# Changes to a minibinder against a bacterial DUF2835 domain-containing protein

Target sequence: MELYFKLTLSYQDFLPYYQGLADKVEVRESQGRILWINGRHFRRFLTENGIHGQFKLVLDDKGQFVSLERL

Starting binder sequence: MKILRRRPVKSKYIDYTFRVDEDGDIVAFDEGGRLIMLADDDVYVFENTEELDALSEEERREFIREIIREYEEFKREWERRR

Computed backbone of the complex, before any changes:
């Protein structure tokens, strides 16, 4: 299952996930589904300007996480 | 697909039932039998968004936190039996 979404979080908005105070990032993907994604998968995309971009999330047939890529 | 156990949950917003199948996969359905949630430890996918979109943003987040908490409880209880 391939899911596409746009995410814009400032550095300040992302800090709680980095500090362990928050767990899941909420996004709405291109077909209208709501996703709650563990924030750890976004850490490698963090810059001084936060997290910005379009992303592809891949899940297997059982809904398990396979990959997260910035497009 | 063989369903091994069900757990109905009465929610403040949307009633649902967890089902665990023979592969150990847990999913949630609304009262109409529509899929609401696929779950993994890293990602929750919420389907059938018409009911969720009828809620305010705060109500939706409250419901999602509730169903995730209930899912984690159900999963722990199921895993203890196995």
């Amino acid at each position: 299952m391939e899911l596409y979404f746009k995410l814009t979080l400032s550095y300040q908005d992302f800090l709680p996930y980095y500090q362990g105070l928050a767990d899941k990032v909420e996004v709405r993907e291109s077909q209208g589904r709501i996703l709650w994604i563990n924030g750890r998968h976004f850490r490698r995309f963090l810059t001084e300007n936060g997290i910005h971009g379009q992303f592809k999330l891949v899940l297997d047939d059982k809904g398990q996480f396979v990959s997260l890529e910035r497009l | 697909m063989k369903i091994l156990r069900r757990r109905p949950v009465k929610s403040k917003y949307i009633d649902y039932t967890f089902r665990v199948d023979e592969d150990g996969d847990i999913v949630a359905f609304d009262e109409g039998g529509r899929l609401i949630m696929l779950a993994d430890d890293d990602v929750y996918v919420f389907e059938n968004t018409e009911e969720l979109d009828a809620l305010s943003e705060e109500e939706r987040r409250e419901f999602i936190r509730e169903i995730i908490r209930e899912y984690e409880e159900f999963k722990r209880e199921w895993e203890r039996r196995r």

All structures and binding changes described here were predicted by computer, not measured in the lab.

## The face around target I34 and W36

With R65->H, the binder was predicted to perform like its parent, the starting design. Histidine lay against target W36 from helix 2, as arginine had. New contacts elsewhere, including a salt bridge from binder D25 to target K62, brought no clear benefit, and the change was not kept.

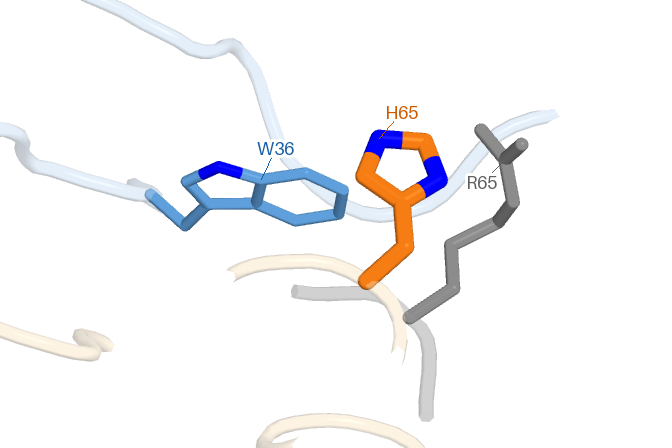
R65->H beside target W36, with the old side chain in gray, the new one in orange and the target in blue. Throughout, dashed lines are the polar contacts of just the one model drawn; the text goes by what most predictions agree on, which may be fewer bonds.

F46->W was classed as strongly reducing predicted affinity. In strand 5, F46 had made a backbone hydrogen bond with target I34 and rested on target I34 and W36. The candidate could not be placed reliably on the target, perhaps because the larger ring did not fit.

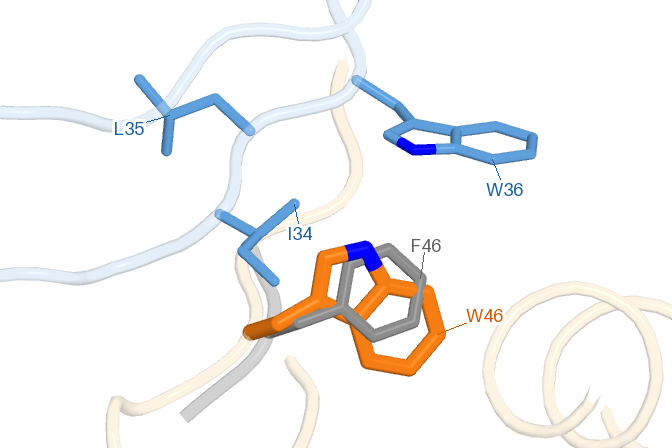
F46->W with target I34, L35 and W36.

The N48->S candidate was modelled to associate as readily as the parent and was set aside. This loop asparagine had no stable contact, and serine only grazed target G32, suggesting that the side chain contributed little.

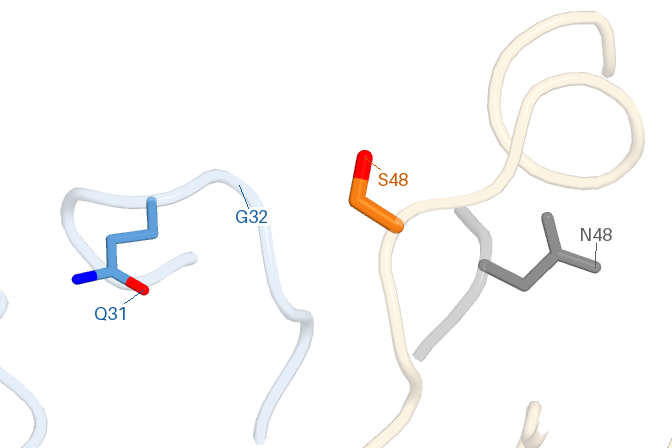
N48->S near target Q31 and G32.

Predicted affinity for D41->Y + I64->R was compromised. Binder loop position 41 only brushed target K24 with either residue. In helix 2, I64 had packed against target W36, whereas arginine formed a salt bridge with target E26, and binder R65 also left W36. Uncovering the tryptophan may have cost more than the bridge returned, but neither change was tried alone.

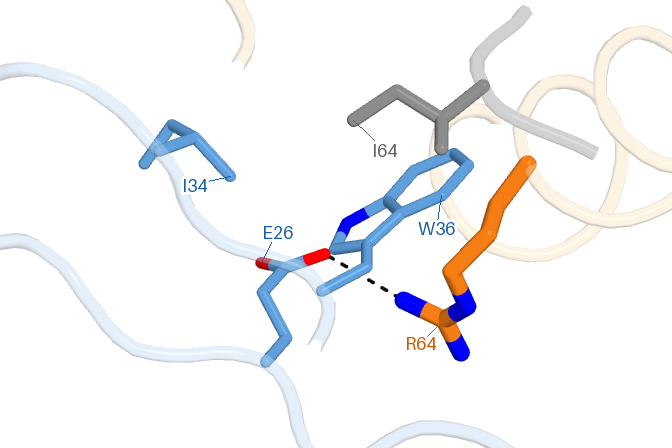
I64->R with target E26, I34 and W36.

The T49->D candidate was expected to bind less tightly than the parent. The loop threonine had lightly touched target R28, G32 and I34. Aspartate held no lasting contact, even with the oppositely charged R28, and binder R65 lost its packing against target W36. A carboxylate may have been a poorer neighbour for the nonpolar I34.

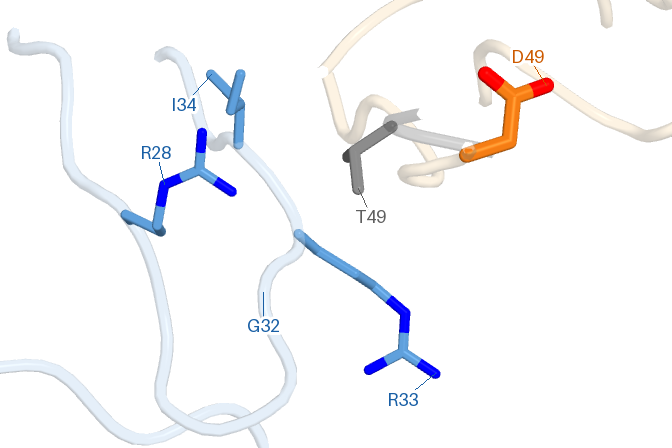
T49->D with target R28, G32, R33 and I34.

With R61->P, the binder was predicted to match the parent, which was retained. Arginine had skimmed target E26 and W36, and proline skimmed only W36, while binder V43 gained packing against target L57. Proline often disrupts helices, but no penalty was evident at this position in helix 2.

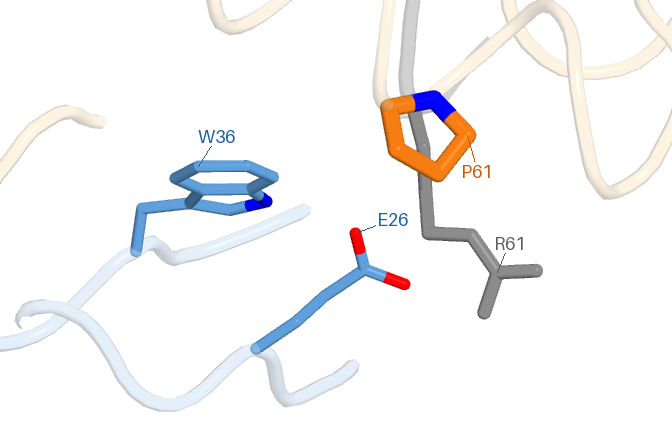
R61->P beside target E26 and W36.

## Target N38 to H41 and the K62 loop

D42->N + E72->R was classed as enhancing predicted affinity and became the parent. Binder loop residue 42 kept its backbone hydrogen bond with target N38 and its packing against target H41. Asparagine traded the salt bridge with target R40 for hydrogen bonds to R40 and H41, and also reached target F65. In helix 2, E72 had lacked a steady partner, whereas arginine paired with target D23, despite lying near the positive target K24. Either change, or both, could have supplied the gain.

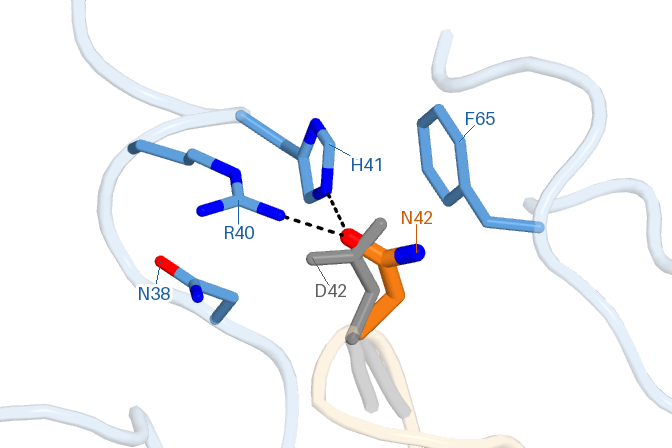
D42->N with target N38, R40, H41 and F65.

The D25->N candidate was modelled to associate far less readily than the new parent. In strand 3, aspartate had only grazed target K62, and asparagine packed against it. Binder M37, V43 and T49 lost packing against target M1, L57 and I34 respectively, although other packing appeared. The local contacts did not explain so large a drop.

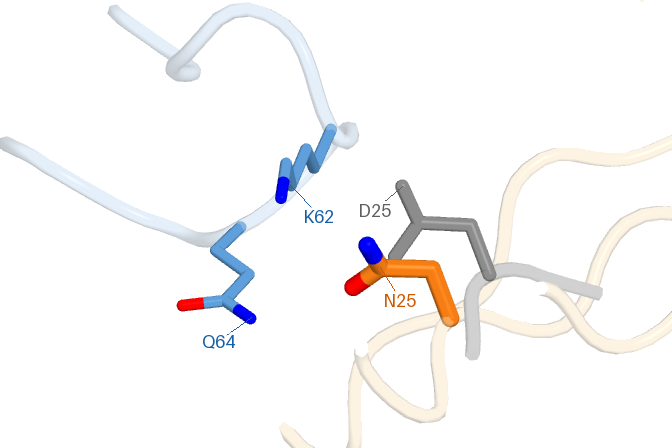
D25->N beside target K62 and Q64.

Predicted affinity for A39->G was improved, and the change was carried forward. The loop alanine had brushed target G63 and Q64, and glycine brushed only G63. No new contact accounted for the gain, though glycine's backbone freedom may have let the loop settle more comfortably.

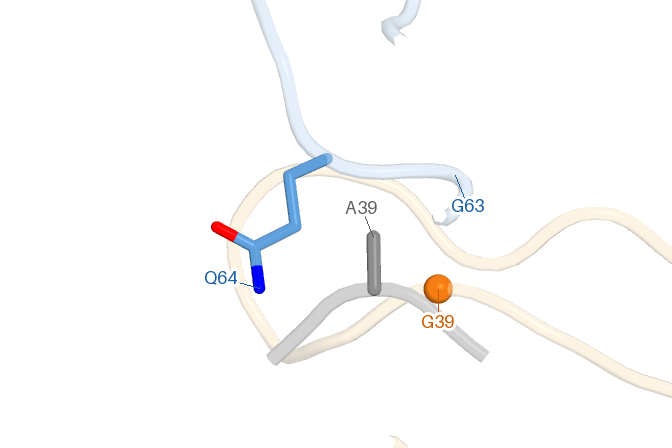
A39->G near target G63 and Q64.

Tried again on the parent carrying G39, D25->N was expected to bind less tightly. Here D25 had formed a salt bridge with target K62. Asparagine kept the packing but lost the bridge, and binder D23 lost its own bridge to that lysine. Weaker charge pairing may have contributed in this parent.

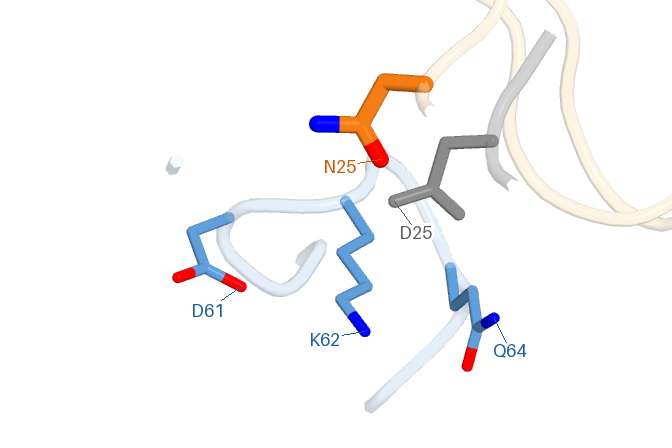
D25->N with target D61, K62 and Q64.

## The strand pairing and its flanks

With F46->M, the binder was predicted to underperform the parent. Methionine preserved the backbone hydrogen bond and packing with target I34 but no longer met target W36. Nearby, binder E47 and T49 lost packing against target R33 and I34 respectively. A flexible hydrophobic chain seemed only a partial substitute for the ring.

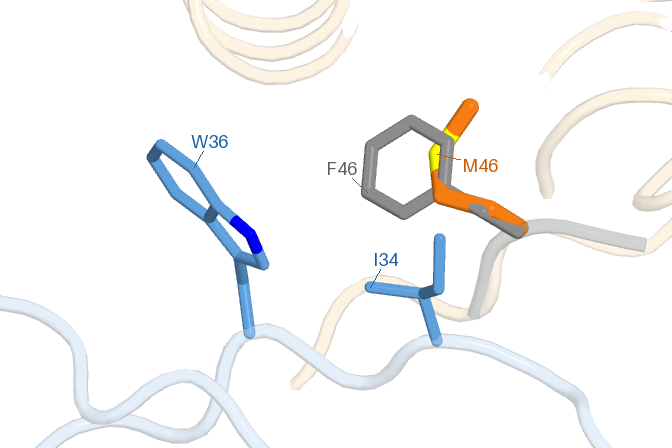
F46->M beside target I34 and W36.

N42->Y was classed as sharply reducing predicted affinity. The backbone hydrogen bond with target N38 survived, but the hydrogen bond to target R40 and the packing against target F65 did not. Tyrosine instead leaned on R40 and made a backbone hydrogen bond to target K24, while binder R65 left target W36. The site appeared to suit a compact polar residue.

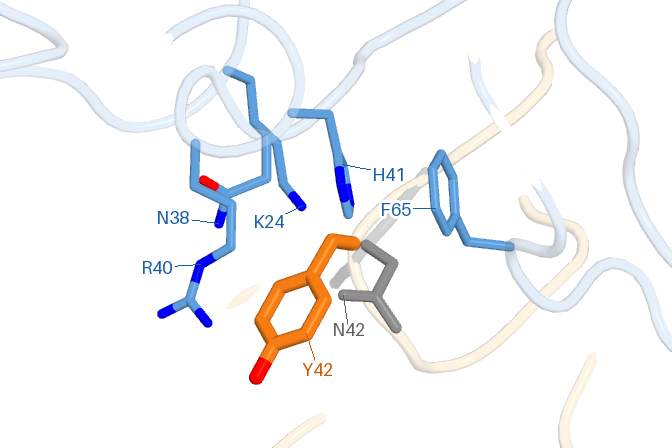
N42->Y with target K24, N38, R40, H41 and F65.

The V27->F candidate was modelled to associate more readily than the parent and replaced it. Valine in strand 3 had made no stable contact, and phenylalanine just reached target K62. Binder F46 also stopped packing against target W36. These contacts left the improvement unexplained.

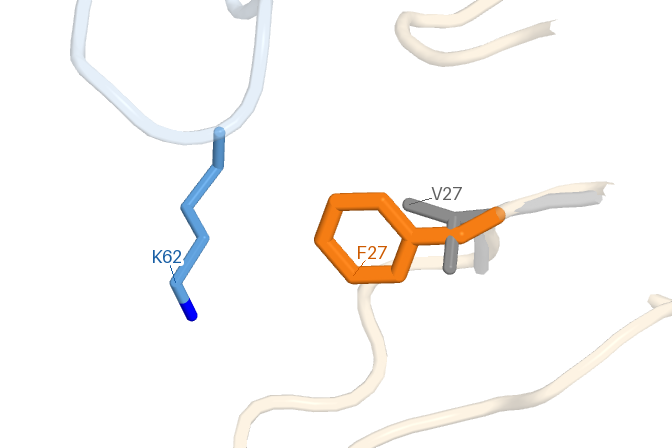
V27->F near target K62.

Predicted affinity for F46->Q was severely compromised. Both the backbone pairing and the packing with target I34 disappeared, replaced by a backbone hydrogen bond to target R33. A polar side chain probably could not hold this end of strand 5 against the nonpolar isoleucine.

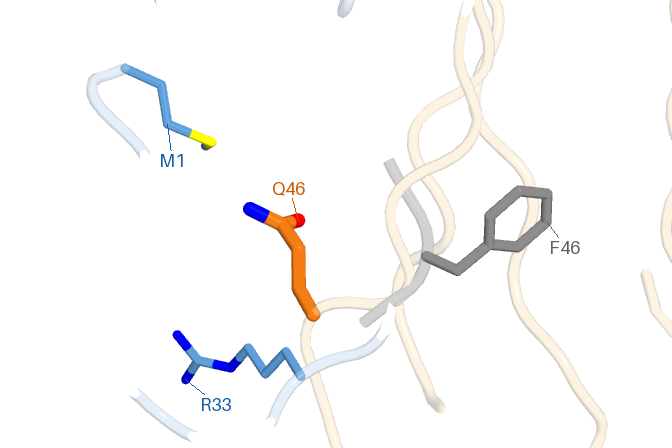
F46->Q with target M1 and R33, the old binder superimposed on the new pose.

The F46->V candidate was expected to bind far less tightly than the parent. Valine kept the backbone hydrogen bond with target I34 but lost the packing, and binder T49 lost contact with target R28 and I34. New packing of binder R60 and I64 against target I34 did not compensate. Although valine suits strands, it was probably too short here.

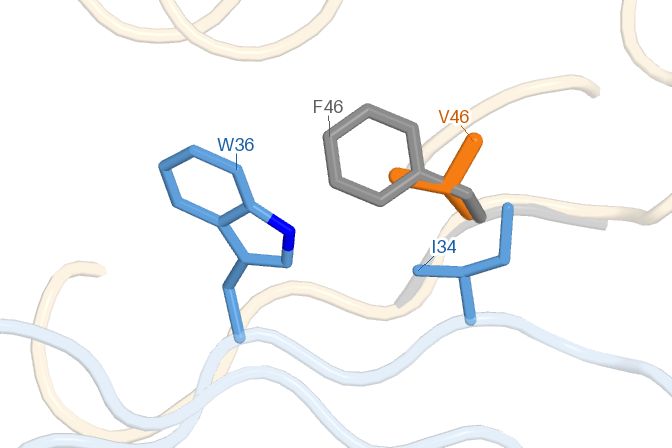
F46->V beside target I34 and W36.

With D25->V, the binder was predicted to perform like the parent, and D25 was retained. Valine still lay against target K62 but gave up the salt bridge and a hydrogen bond to target Q64. Charge at this position therefore seemed dispensable, at least with binder F27 present. Valine's strand preference may explain why it fared better than asparagine, although the parents differed.

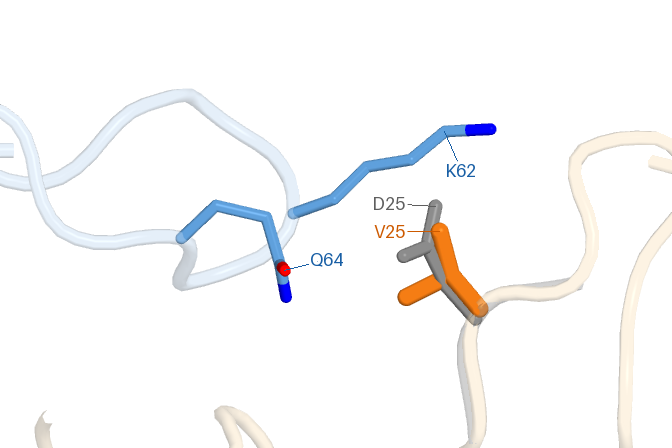
D25->V with target K62 and Q64.

Y44->M was classed as greatly reducing predicted affinity. In the middle of strand 5, methionine kept the backbone hydrogen bond with target W36 but lost tyrosine's packing against target K24, and neighbouring contacts rearranged. The flat ring probably offered the lysine a surface that methionine could not.

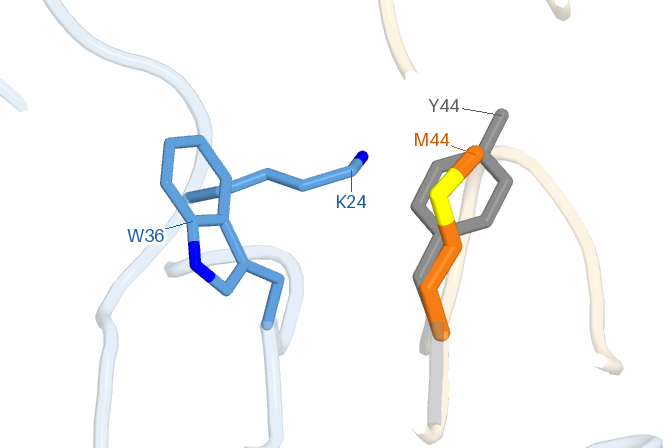
Y44->M beside target K24 and W36.

The I68->L candidate was modelled to associate less readily than the parent. Both residues packed against target W36 from helix 2. However, binder E47 lost packing against target R33, and binder T49 lost contact with target R28 and I34, while binder D41 gained polar contacts with target N38 and R40. The different branching may have shifted how the binder sat.

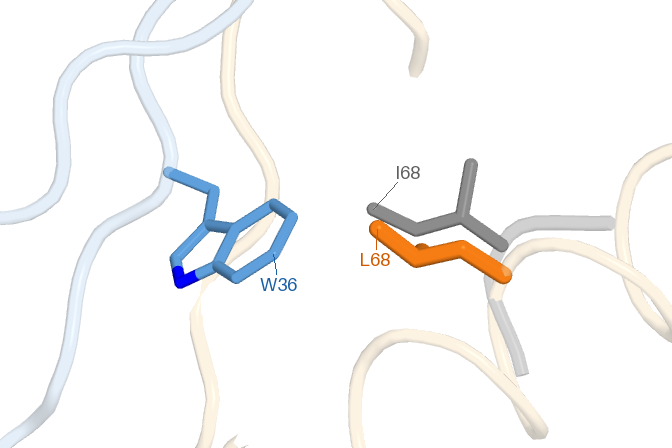
I68->L beside target W36.

## The whole interface

The best design carried V27->F + A39->G + D42->N + E72->R. It was predicted to bind far better than the start, with a confidently modelled interface.

Final binder sequence: MKILRRRPVKSKYIDYTFRVDEDGDIFAFDEGGRLIMLGDDNVYVFENTEELDALSEEERREFIREIIREYREFKREWERRR

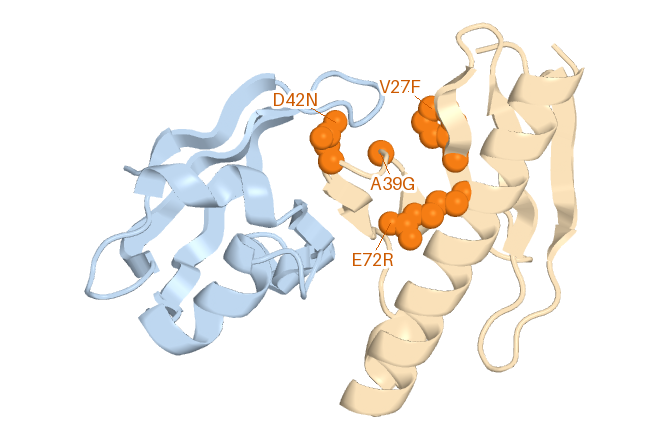
The final complex, with the target in pale blue, the binder in pale orange and the side chains that differ from the start as orange spheres.

The predictions favored a binder whose residues 42, 44 and 46 paired backbone to backbone with target N38, W36 and I34. Those bonds survived in several poorer candidates, so the side chains appeared to matter too. Position 42 did best with a compact polar residue, 44 with tyrosine against target K24, and 46 with phenylalanine against target I34. Between them, binder V43 and V45 covered nonpolar target residues including L35, I37 and L59, though neither was varied.

Around that strand, the predictions favored binder I64 and I68 over target W36, threonine at 49, glycine at 39 and phenylalanine at 27. Binder R72 faced target D23, although its benefit was seen only together with N42, and I64 was likewise changed only as part of a pair. Acidic binder residues surrounded target K62, with valine also tolerated at 25, and positions 48, 61 and 65 accepted the changes tried. The choices most disfavored by the predictions were a larger, much shorter or polar residue at 46, methionine at 44, tyrosine at 42 and asparagine at 25.